Biochemist: The target is a HAD family hydrolase from Helicobacter, with this sequence: MAKIMGIKGFILDLDNTLYDENQYLYNVFLDFWTKYFFTQENFEDICTQTLSDETRLHSKDIFRTFLELTPLGYAQNYHDELFSIYASIQCKLSLYEDAQEFLDFLKQQDYQIAILTNGPIQAQKNKINNLKITGIPIFYAREDGIEYEKPHPKAFLKVLNHFRLSPKDCCMIGDNPYTDIEGADKARILPILLKRGYAKNVQNHIQCDTISNFKVLKDLIK

The starting minibinder is: VKFPFISPSDVWREGPEGYRLVRREMRRLAGDDRAAYARLLALLRTGDEEAFQAYLDELERRRAAR

Structure prediction before any mutation:
């Protein structure tokens, strides 16, 4: 934590760092459900199981996982439909309260801020729009190809170039050890692990500072 | 007394059983009209409470006129 003193640039993950992505996924699955299972009462049971921490940790494809819990099962056309909904659904999304307060504080104090996010670009743009995030540069790691997503250092280096800062003057805050923390470490950027999302109990192989919320950081740097 | 407004995005804080009741009531008001239900869900999903209530009032007027 003492290393956060002197940081000038903050790189932030989006999903499960600034907001609970289950808000978005719940809406996606509900929209799909309404088309095929209009009168069925068990959506909440299936969705809760799909989005449980255990399932999210082990799922390679959350849409397939959802479909397999329904009477439909997996088929490419259903998966394509879920992906289409995921890319464009209009829904209310709210930042975590402490994340909102932290972003406001960083802006007020003239820190450099950027969001660095994995995932399909159209979907991530839609999330940003639904969250009403403005005035913050967004870096879509998949922009140069899926192989350049976090933990690949390329997108981190793009953020450093945008900030015009050296790696030692920046930190990366994220919830995922295998993307955010590993990627920041490869780019020589100070990693800070947020233990809040479905990966909160995953053992991190990279030694780094951990937080459970943003309030501690705000107090340290004011 | 107004229909409880609970957005699907808030379900983790409000609990899934409460939202199950909201979905049931939307089905009751829409009846077999899947387009009306889809419209209610879309409005509820965006968090636009005023638009949701206005459309809900319209559906209630239609039911009362039958």
């Amino acid at each position: 934590m003492a290393k956060i003193m002197g940081i000038k640039g903050f790189i932030l993950d989006l999903d499960n760092t600034l907001y609970d992505e289950n808000q978005y996924l719940y809406n996606v699955f509900l929209d799909f459900w309404t088309k095929y299972f209009f009168t069925q009462e068990n959506f909440e049971d299936i969705c809760t199981q799909t989005l449980s921490d255990e399932t999210r940790l082990h799922s390679k494809d959350i849409f397939r996982t959802f479909l397999e819990l329904t009477p439909l099962g997996y088929a490419q056309n259903y998966h394509d439909e879920l992906f289409s909904i995921y890319a464009s659904i209009q829904c209310k999304l709210s930042l975590y309260e402490d994340a909102q307060e932290f972003l406001d504080f960083l802006k007020q104090q003239d820190y450099q801020i950027a969001i660095l996010t994995n995932g399909p670009i159209q979907a991530q743009k839609n999330k940003i729009n639904n969250l009403k995030i403005t005035g913050i540069p967004i870096f879509y790691a998949r922009e140069d190809g899926i192989e350049y997503e976090k933990p690949h250092p390329k997108a981190f280096l793009k953020v450093l170039n945008h900030f015009r800062l050296s790696p030692k003057d920046c930190c990366m805050i994220g919830d995922n050890p295998y993307t955010d923390i590993e990627g920041a470490d490869k780019a020589r950027i100070l990693p800070i692990l947020l233990k809040r999302g479905y990966a909160k109990n995953v053992q991190n192989h990279i030694q780094c500072d951990t937080i459970s919320n943003f309030k501690v950081l705000k107090d340290l740097i004011k | 007394v107004k229909f409880p407004f609970i957005s699907p995005s808030d379900v983790w804080r409000e609990g899934p059983e409460g939202y199950r009741l909201v979905r049931r009531e939307m089905r009751r008001l829409a009846g077999d009209d899947r387009a009306a239900y889809a419209r209610l869900l879309a409005l509820l999903r965006t968090g636009d409470e005023e638009a949701f209530q206005a459309y809900l009032d319209e559906l209630e007027r239609r039911r009362a006129a039958r």

Structural biologist: All the structures and outcomes here are computed predictions, and none has been measured experimentally.

Biochemist: Binder Thr46, in helix 3, rests against the target's Gln90. What happens to binding with T46Q?

Structural biologist: Predicted binding decreases. Glutamine only grazes Gln90 and Lys92, so the compact threonine probably fits this edge better.

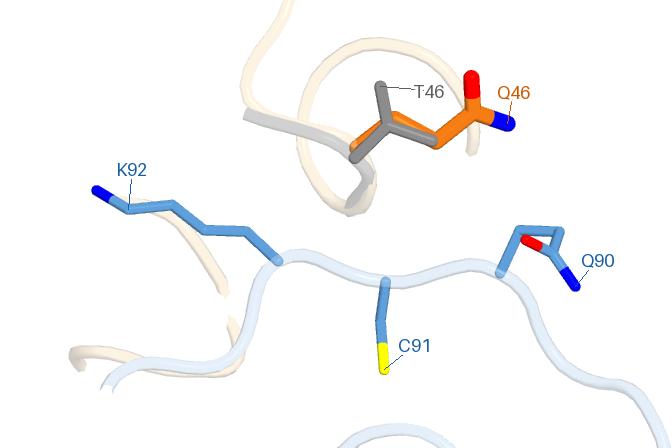
T46Q beside target Gln90, Cys91 and Lys92, with the old side chain gray, the new one orange and target residues blue. In every panel, a dashed line is a polar contact in that particular model; the description keeps to bonds found in a majority of the models.

Biochemist: Take R34E, R45K and T46S, all in helix 3. Arg34 contacts target Phe38 and hydrogen-bonds to the Thr34 and Lys35 backbone. Arg45 lies against Asn27, Ile89 and Cys91, pairs with Asp31, and bonds to the Gln90 and Lys92 backbone. Thr46 meets Gln90. Which way does binding move?

Structural biologist: Sharply downward in the prediction, with no reliable placement of the binder. Several contacts are disturbed at once, so no single replacement can be blamed.

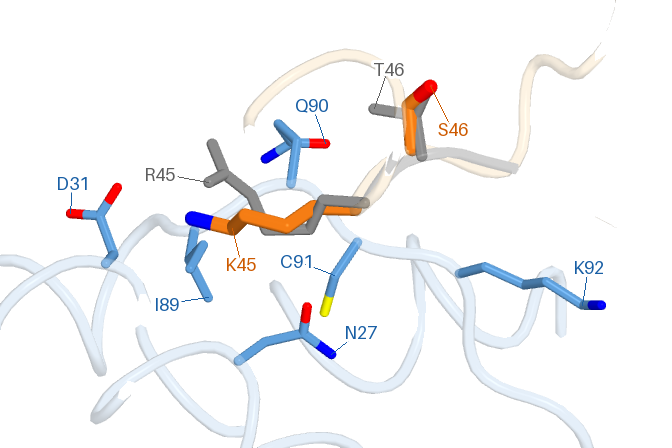
R45K and T46S laid onto the earlier pose, near target Asp31, Ile89 and Cys91.

Biochemist: Trp12, in helix 1, touches target Asn22, Thr48 and Leu51. Arg20, in helix 2, forms salt bridges with Glu44 and Asp45 and bonds to the Glu41 backbone. Does W12T with R20K gain or lose affinity?

Structural biologist: It loses predicted affinity. Threonine reaches only Asn22, and lysine touches Glu44 without the salt bridges or hydrogen bond. Either loss could matter.

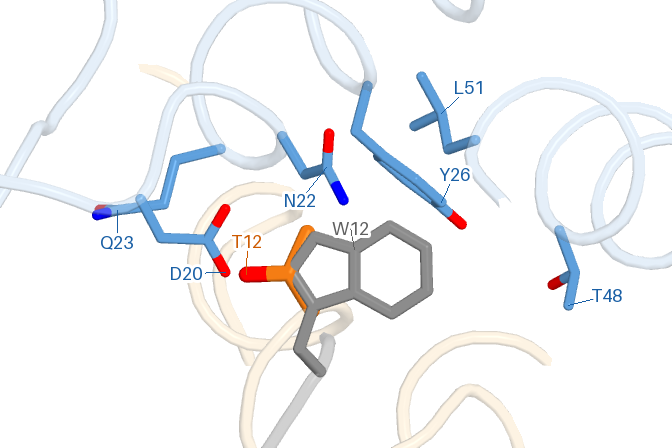
W12T near target Asn22, Thr48 and Leu51.

Biochemist: Suppose R45T comes alone, at the position facing target Asp31, Ile89 and Cys91. What happens?

Structural biologist: Predicted binding falls steeply, and the binding arrangement becomes uncertain. Threonine may be too small and polar to cover that largely nonpolar patch.

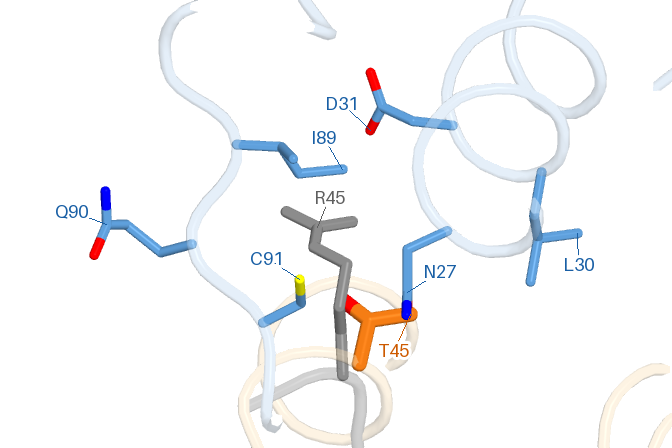
R45T laid onto the earlier pose, near target Asp31, Ile89 and Cys91.

Biochemist: Pro16, in helix 2, touches target Glu44, while Arg34 meets Phe38 and the nearby backbone. Which direction for P16A with R34H?

Structural biologist: Downward, by the prediction. Alanine keeps Glu44 and histidine keeps Phe38, but the hydrogen bonds to the backbone disappear. Binder Trp12 gains contacts with Asp20 and Gln23, while Tyr19 leaves Tyr26 and Arg20 loses its Glu44 salt bridge. The cost may be spread across the interface.

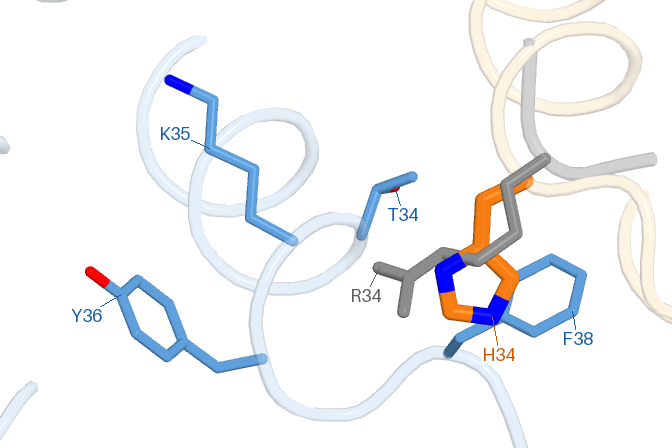
R34H beside target Thr34, Lys35 and Phe38.

Biochemist: Ser7, in a binder loop, brushes target Lys92. Ser9, in helix 1, touches Gln23 and hydrogen-bonds to Asn27 and the Lys92 backbone. Do S7Y and S9K together gain or lose affinity?

Structural biologist: They lose a great deal of predicted affinity, leaving no dependable complex. Lysine may be too long for serine's close hydrogen bonds, though the tyrosine could also interfere.

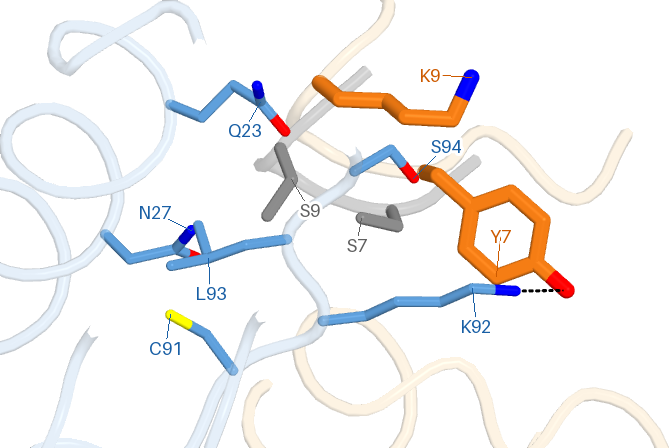
S9K and S7Y near target Gln23, Asn27 and Lys92.

Biochemist: What happens with W12Q, where the tryptophan spans target Asn22, Thr48 and Leu51?

Structural biologist: Computed binding drops sharply, and the binder's position is unresolved. Glutamine probably cannot substitute for the broad, mostly nonpolar ring.

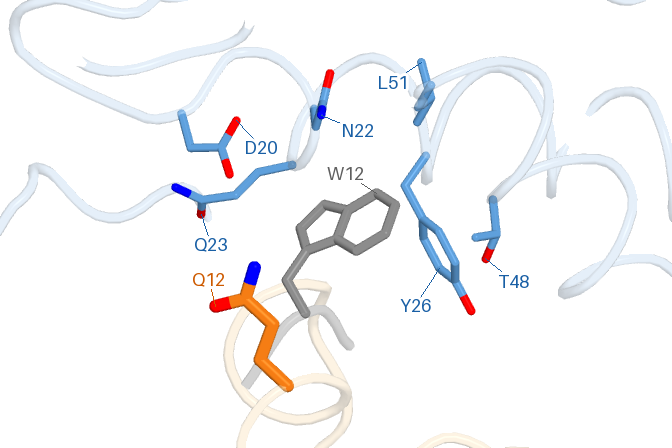
W12Q near target Asn22, Thr48 and Leu51.

Biochemist: Tyr19, in helix 2, sits against target Tyr26 and Leu30. Which way does Y19F move binding?

Structural biologist: Upward: predicted binding improves, and this becomes the working design. Phenylalanine keeps those contacts and adds Glu44. Binder Arg23 now meets Phe43 and Arg20 gains a backbone hydrogen bond with Glu44, although Arg34 loses its bond to Lys35. Removing the hydroxyl plausibly suits these nonpolar surroundings.

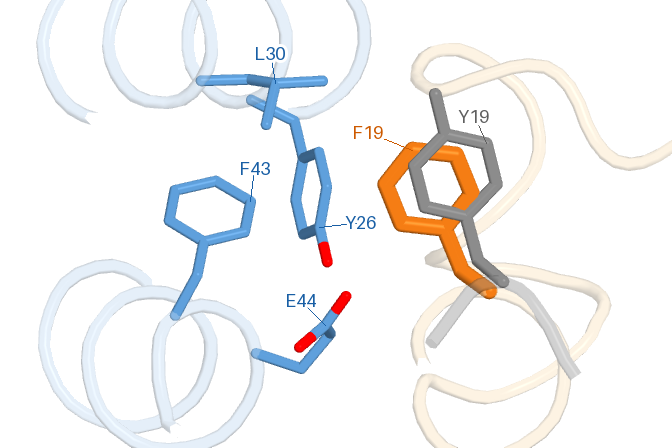
Y19F among target Tyr26, Leu30, Phe43 and Glu44.

Biochemist: In helix 2, Phe19 contacts target Tyr26, Leu30 and Glu44, Arg23 touches Phe43 and pairs with Glu44, and Arg24 pairs with Glu41. Does combining F19K, R23F and R24H gain or lose affinity?

Structural biologist: It loses heavily in the prediction, with no trustworthy docking. Putting charge on a hydrophobic patch and removing charge opposite the glutamates could both contribute.

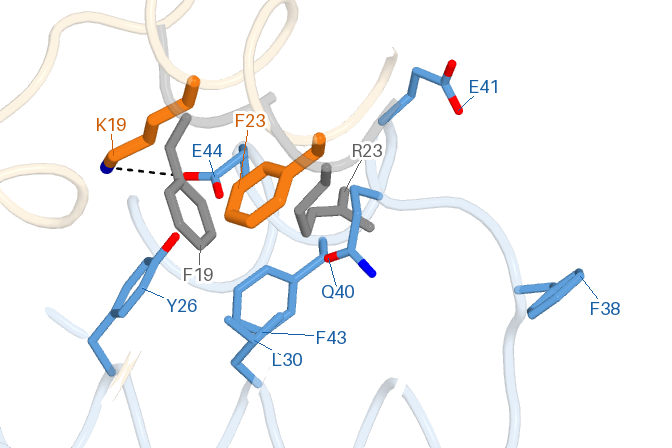
R23F and F19K near target Tyr26, Leu30, Phe43 and Glu44.

Biochemist: Arg20 pairs with target Glu44 and Asp45 and also hydrogen-bonds to Glu41 and Glu44. What happens with R20Y?

Structural biologist: Predicted binding decreases greatly, and no convincing arrangement emerges. A neutral ring is probably a poor partner for this acidic cluster.

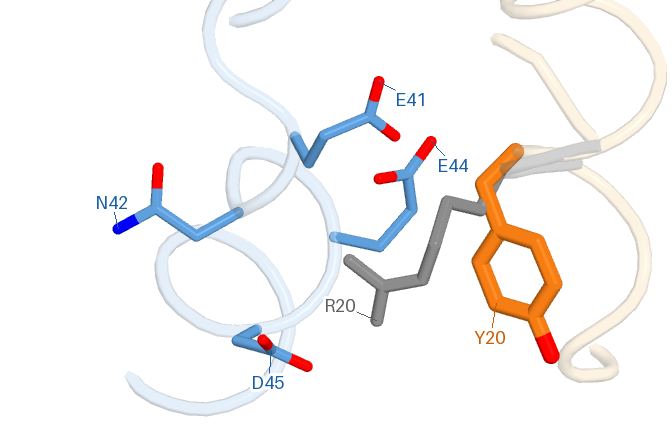
R20Y laid onto the earlier pose, near target Glu41, Glu44 and Asp45.

Biochemist: In this working design, Trp12's only clear contact is target Asn22. Which direction does W12Q take here?

Structural biologist: Steeply downward again in the prediction, with the placement in doubt. The ring seems to matter more than that contact alone would explain.

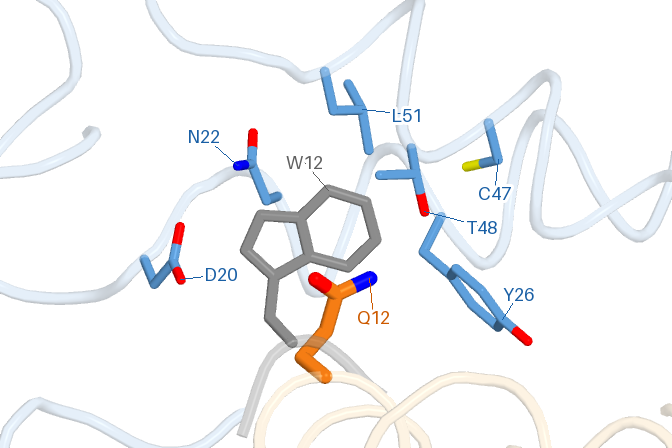
W12Q near target Asn22, Tyr26, Thr48 and Leu51.

Biochemist: Glu17, in helix 2, lies near the like-charged target Asp45. In helix 3, Leu41 touches Leu30 and Thr34, while Ala42 has no lasting contact. Do E17D, L41V and A42E together gain or lose affinity?

Structural biologist: They gain a great deal of predicted affinity, and all three enter the working design. Asp17 and Glu42 make no persistent target contact, and Val41 keeps only Leu30. Binder Trp12 adds Ser52 and Arg34 regains the Lys35 backbone, while Asp10 loses its Lys92 salt bridge and Arg20 its hydrogen bonds to Glu41 and Glu44. The shorter aspartate may ease repulsion from Asp45, but the contacts don't readily explain so large a gain.

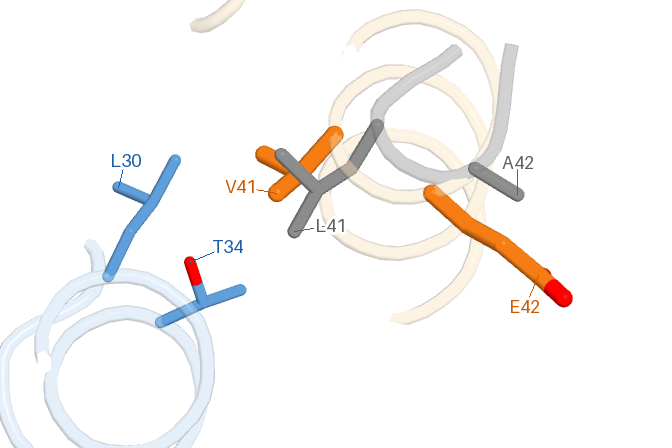
L41V and A42E with target Leu30 and Thr34.

Biochemist: Binder Asp33, in a loop, skims target Phe38. Arg34 contacts that ring and the Lys35 backbone, and Ala38, in helix 3, skims Thr34. What happens with D33F, R34K and A38K?

Structural biologist: Predicted binding falls a long way, and the complex is poorly defined. Added bulk or the missing arginine could be responsible.

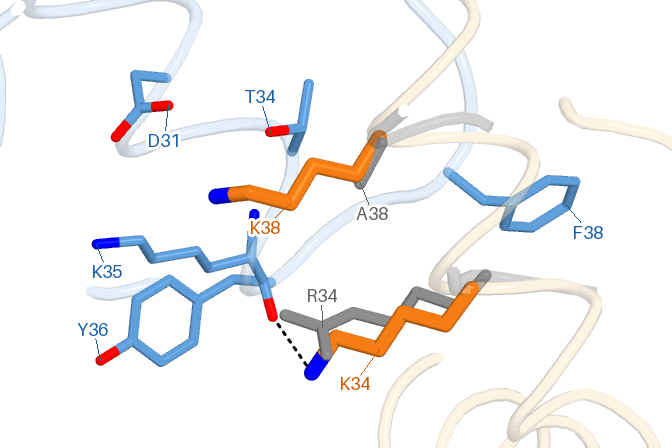
R34K and A38K near target Thr34, Lys35 and Phe38.

Biochemist: Trp12 now covers target Asn22, Thr48, Leu51 and Ser52, and Arg34 still meets Lys35 and Phe38. Which direction for W12K with R34W?

Structural biologist: Far downward in the prediction, and the binder docks differently. Lys12 only brushes target Asn77, while Trp34 lies against Trp33, Phe37, Asn42 and Pro71. Those new contacts apparently cannot replace the original fit.

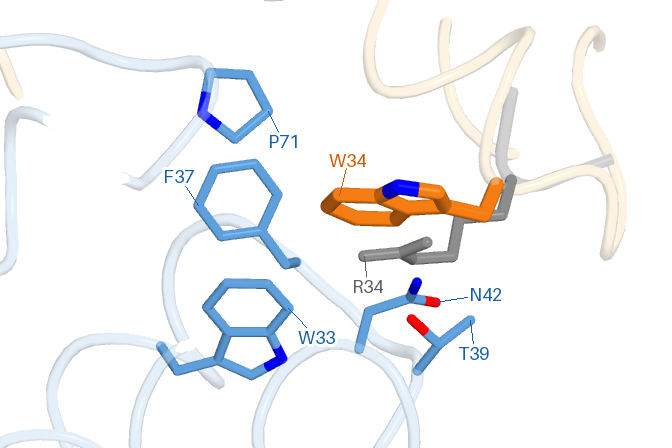
R34W, with the old binder laid onto the new pose, near target Trp33, Phe37, Asn42 and Pro71.

Biochemist: Arg23 touches target Phe43, pairs with Glu44 and now bonds to the Glu41 backbone. Asp33 grazes Phe38, and Thr46 meets Gln90. Do R23H, D33A and T46S gain or lose affinity?

Structural biologist: They lose much predicted affinity, and the binder finds no secure placement. Histidine is shorter than arginine and mostly neutral, which may hurt beside Glu44, but its effect isn't isolated.

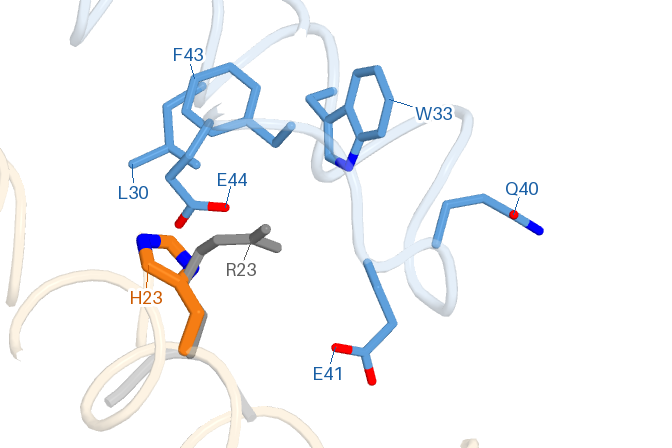
R23H laid onto the earlier pose, near target Glu41, Phe43 and Glu44.

Biochemist: Val41 touches target Leu30. Arg45 pairs with Asp31, contacts Ile89 and Cys91, and bonds to the Gln90 and Lys92 backbone. What happens with V41I and R45I?

Structural biologist: Predicted binding increases, and both carry into the working design. Ile41 reaches Leu30 and Thr34. Ile45 gives up the salt bridge and the Gln90 bond, but nestles against Asn27, Leu30, Asp31, Ile89 and Cys91 and keeps the backbone bond with Lys92. Binder Arg27 shifts from Thr39 to Phe38, and Arg23 and Arg34 lose their bonds to the target backbone. Better nonpolar coverage may outweigh these losses, though the credit belongs to the pair. Given the threonine result, position 45 seems to need hydrophobic bulk more than charge.

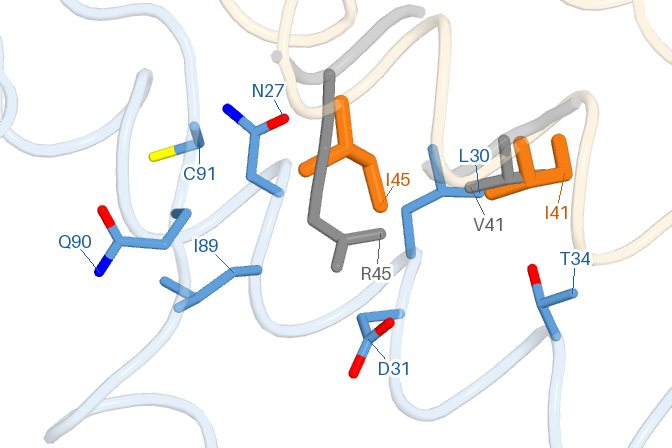
R45I and V41I near target Leu30, Thr34, Ile89 and Cys91.

Biochemist: Arg23 still lies against target Phe43 and pairs with Glu44. Which way does R23L move binding?

Structural biologist: Strongly downward, as computed. Leucine hardly reaches either residue. Binder Pro8 gains Tyr26, but Trp12 loses Ser52 and Arg27 loses Phe38. This position probably needs both length and positive charge.

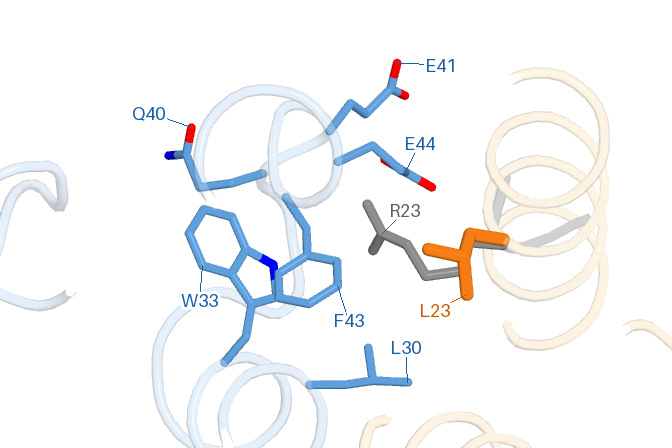
R23L near target Phe43 and Glu44.

Biochemist: Ser9 touches target Gln23 and hydrogen-bonds to Asn27 and the Lys92 backbone. Does S9M gain or lose affinity?

Structural biologist: It loses a lot of predicted affinity. Methionine keeps Gln23 but forms neither hydrogen bond. Target Tyr26 exchanges binder Val11 for Pro8 and Trp12, Trp12 leaves Ser52, and Arg20 regains the Glu41 backbone. The small hydroxyl side chain likely holds helix 1 in place.

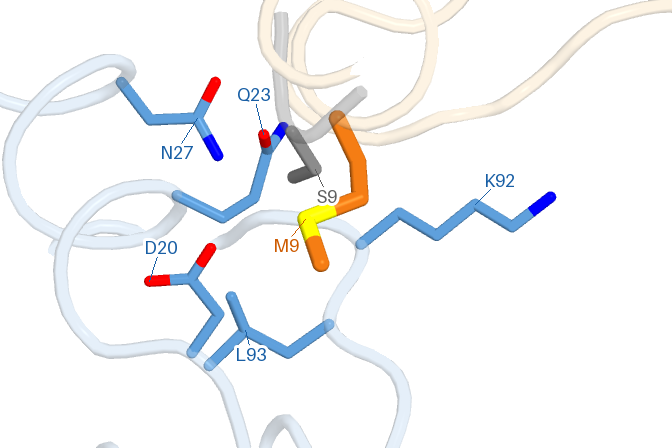
S9M near target Gln23, Asn27 and Lys92.

Biochemist: Which design is best overall?

Structural biologist: The one carrying E17D, Y19F, L41I, A42E and R45I, which has a confidently modelled interface and far better predicted binding than the start: VKFPFISPSDVWREGPDGFRLVRREMRRLAGDDRAAYARLIELLITGDEEAFQAYLDELERRRAAR

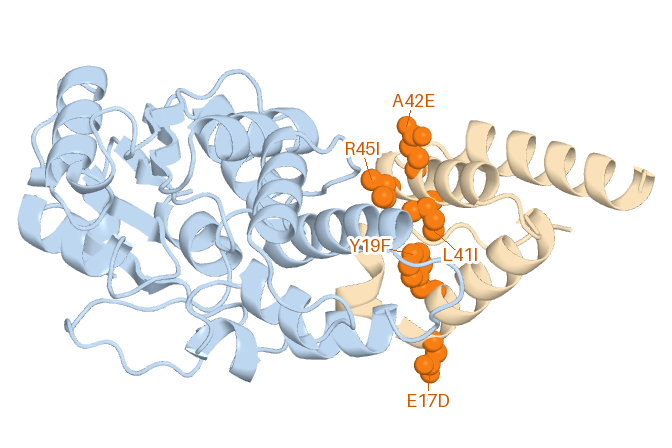
The final complex, with the target pale blue, the binder pale orange and side chains that differ from the start as orange spheres.

Biochemist: What does this target want from a binder?

Structural biologist: The predictions favor nonpolar side chains around target Tyr26, Leu30, Ile89 and Cys91: phenylalanine at binder position 19 and isoleucines, tested together, at 41 and 45. In helix 1, they favor a small hydrogen-bonding serine at 9 and a broad tryptophan at 12, over target Thr48 and Leu51.

The target's acidic Glu41, Glu44 and Asp45 are met by binder arginines 20, 23, 24 and 27, with the clearest evidence for 20 and 23. Binder Arg34 and Tyr37 cover target Phe38, and every variant replacing Arg34 fares worse, though always alongside other changes.

The predictions argue against bulk at binder position 9, losing the ring at 12, neutral residues at 20 or 23, threonine at 45 and glutamine at 46. More tentatively, they suggest keeping negative charge away from the target's Asp45.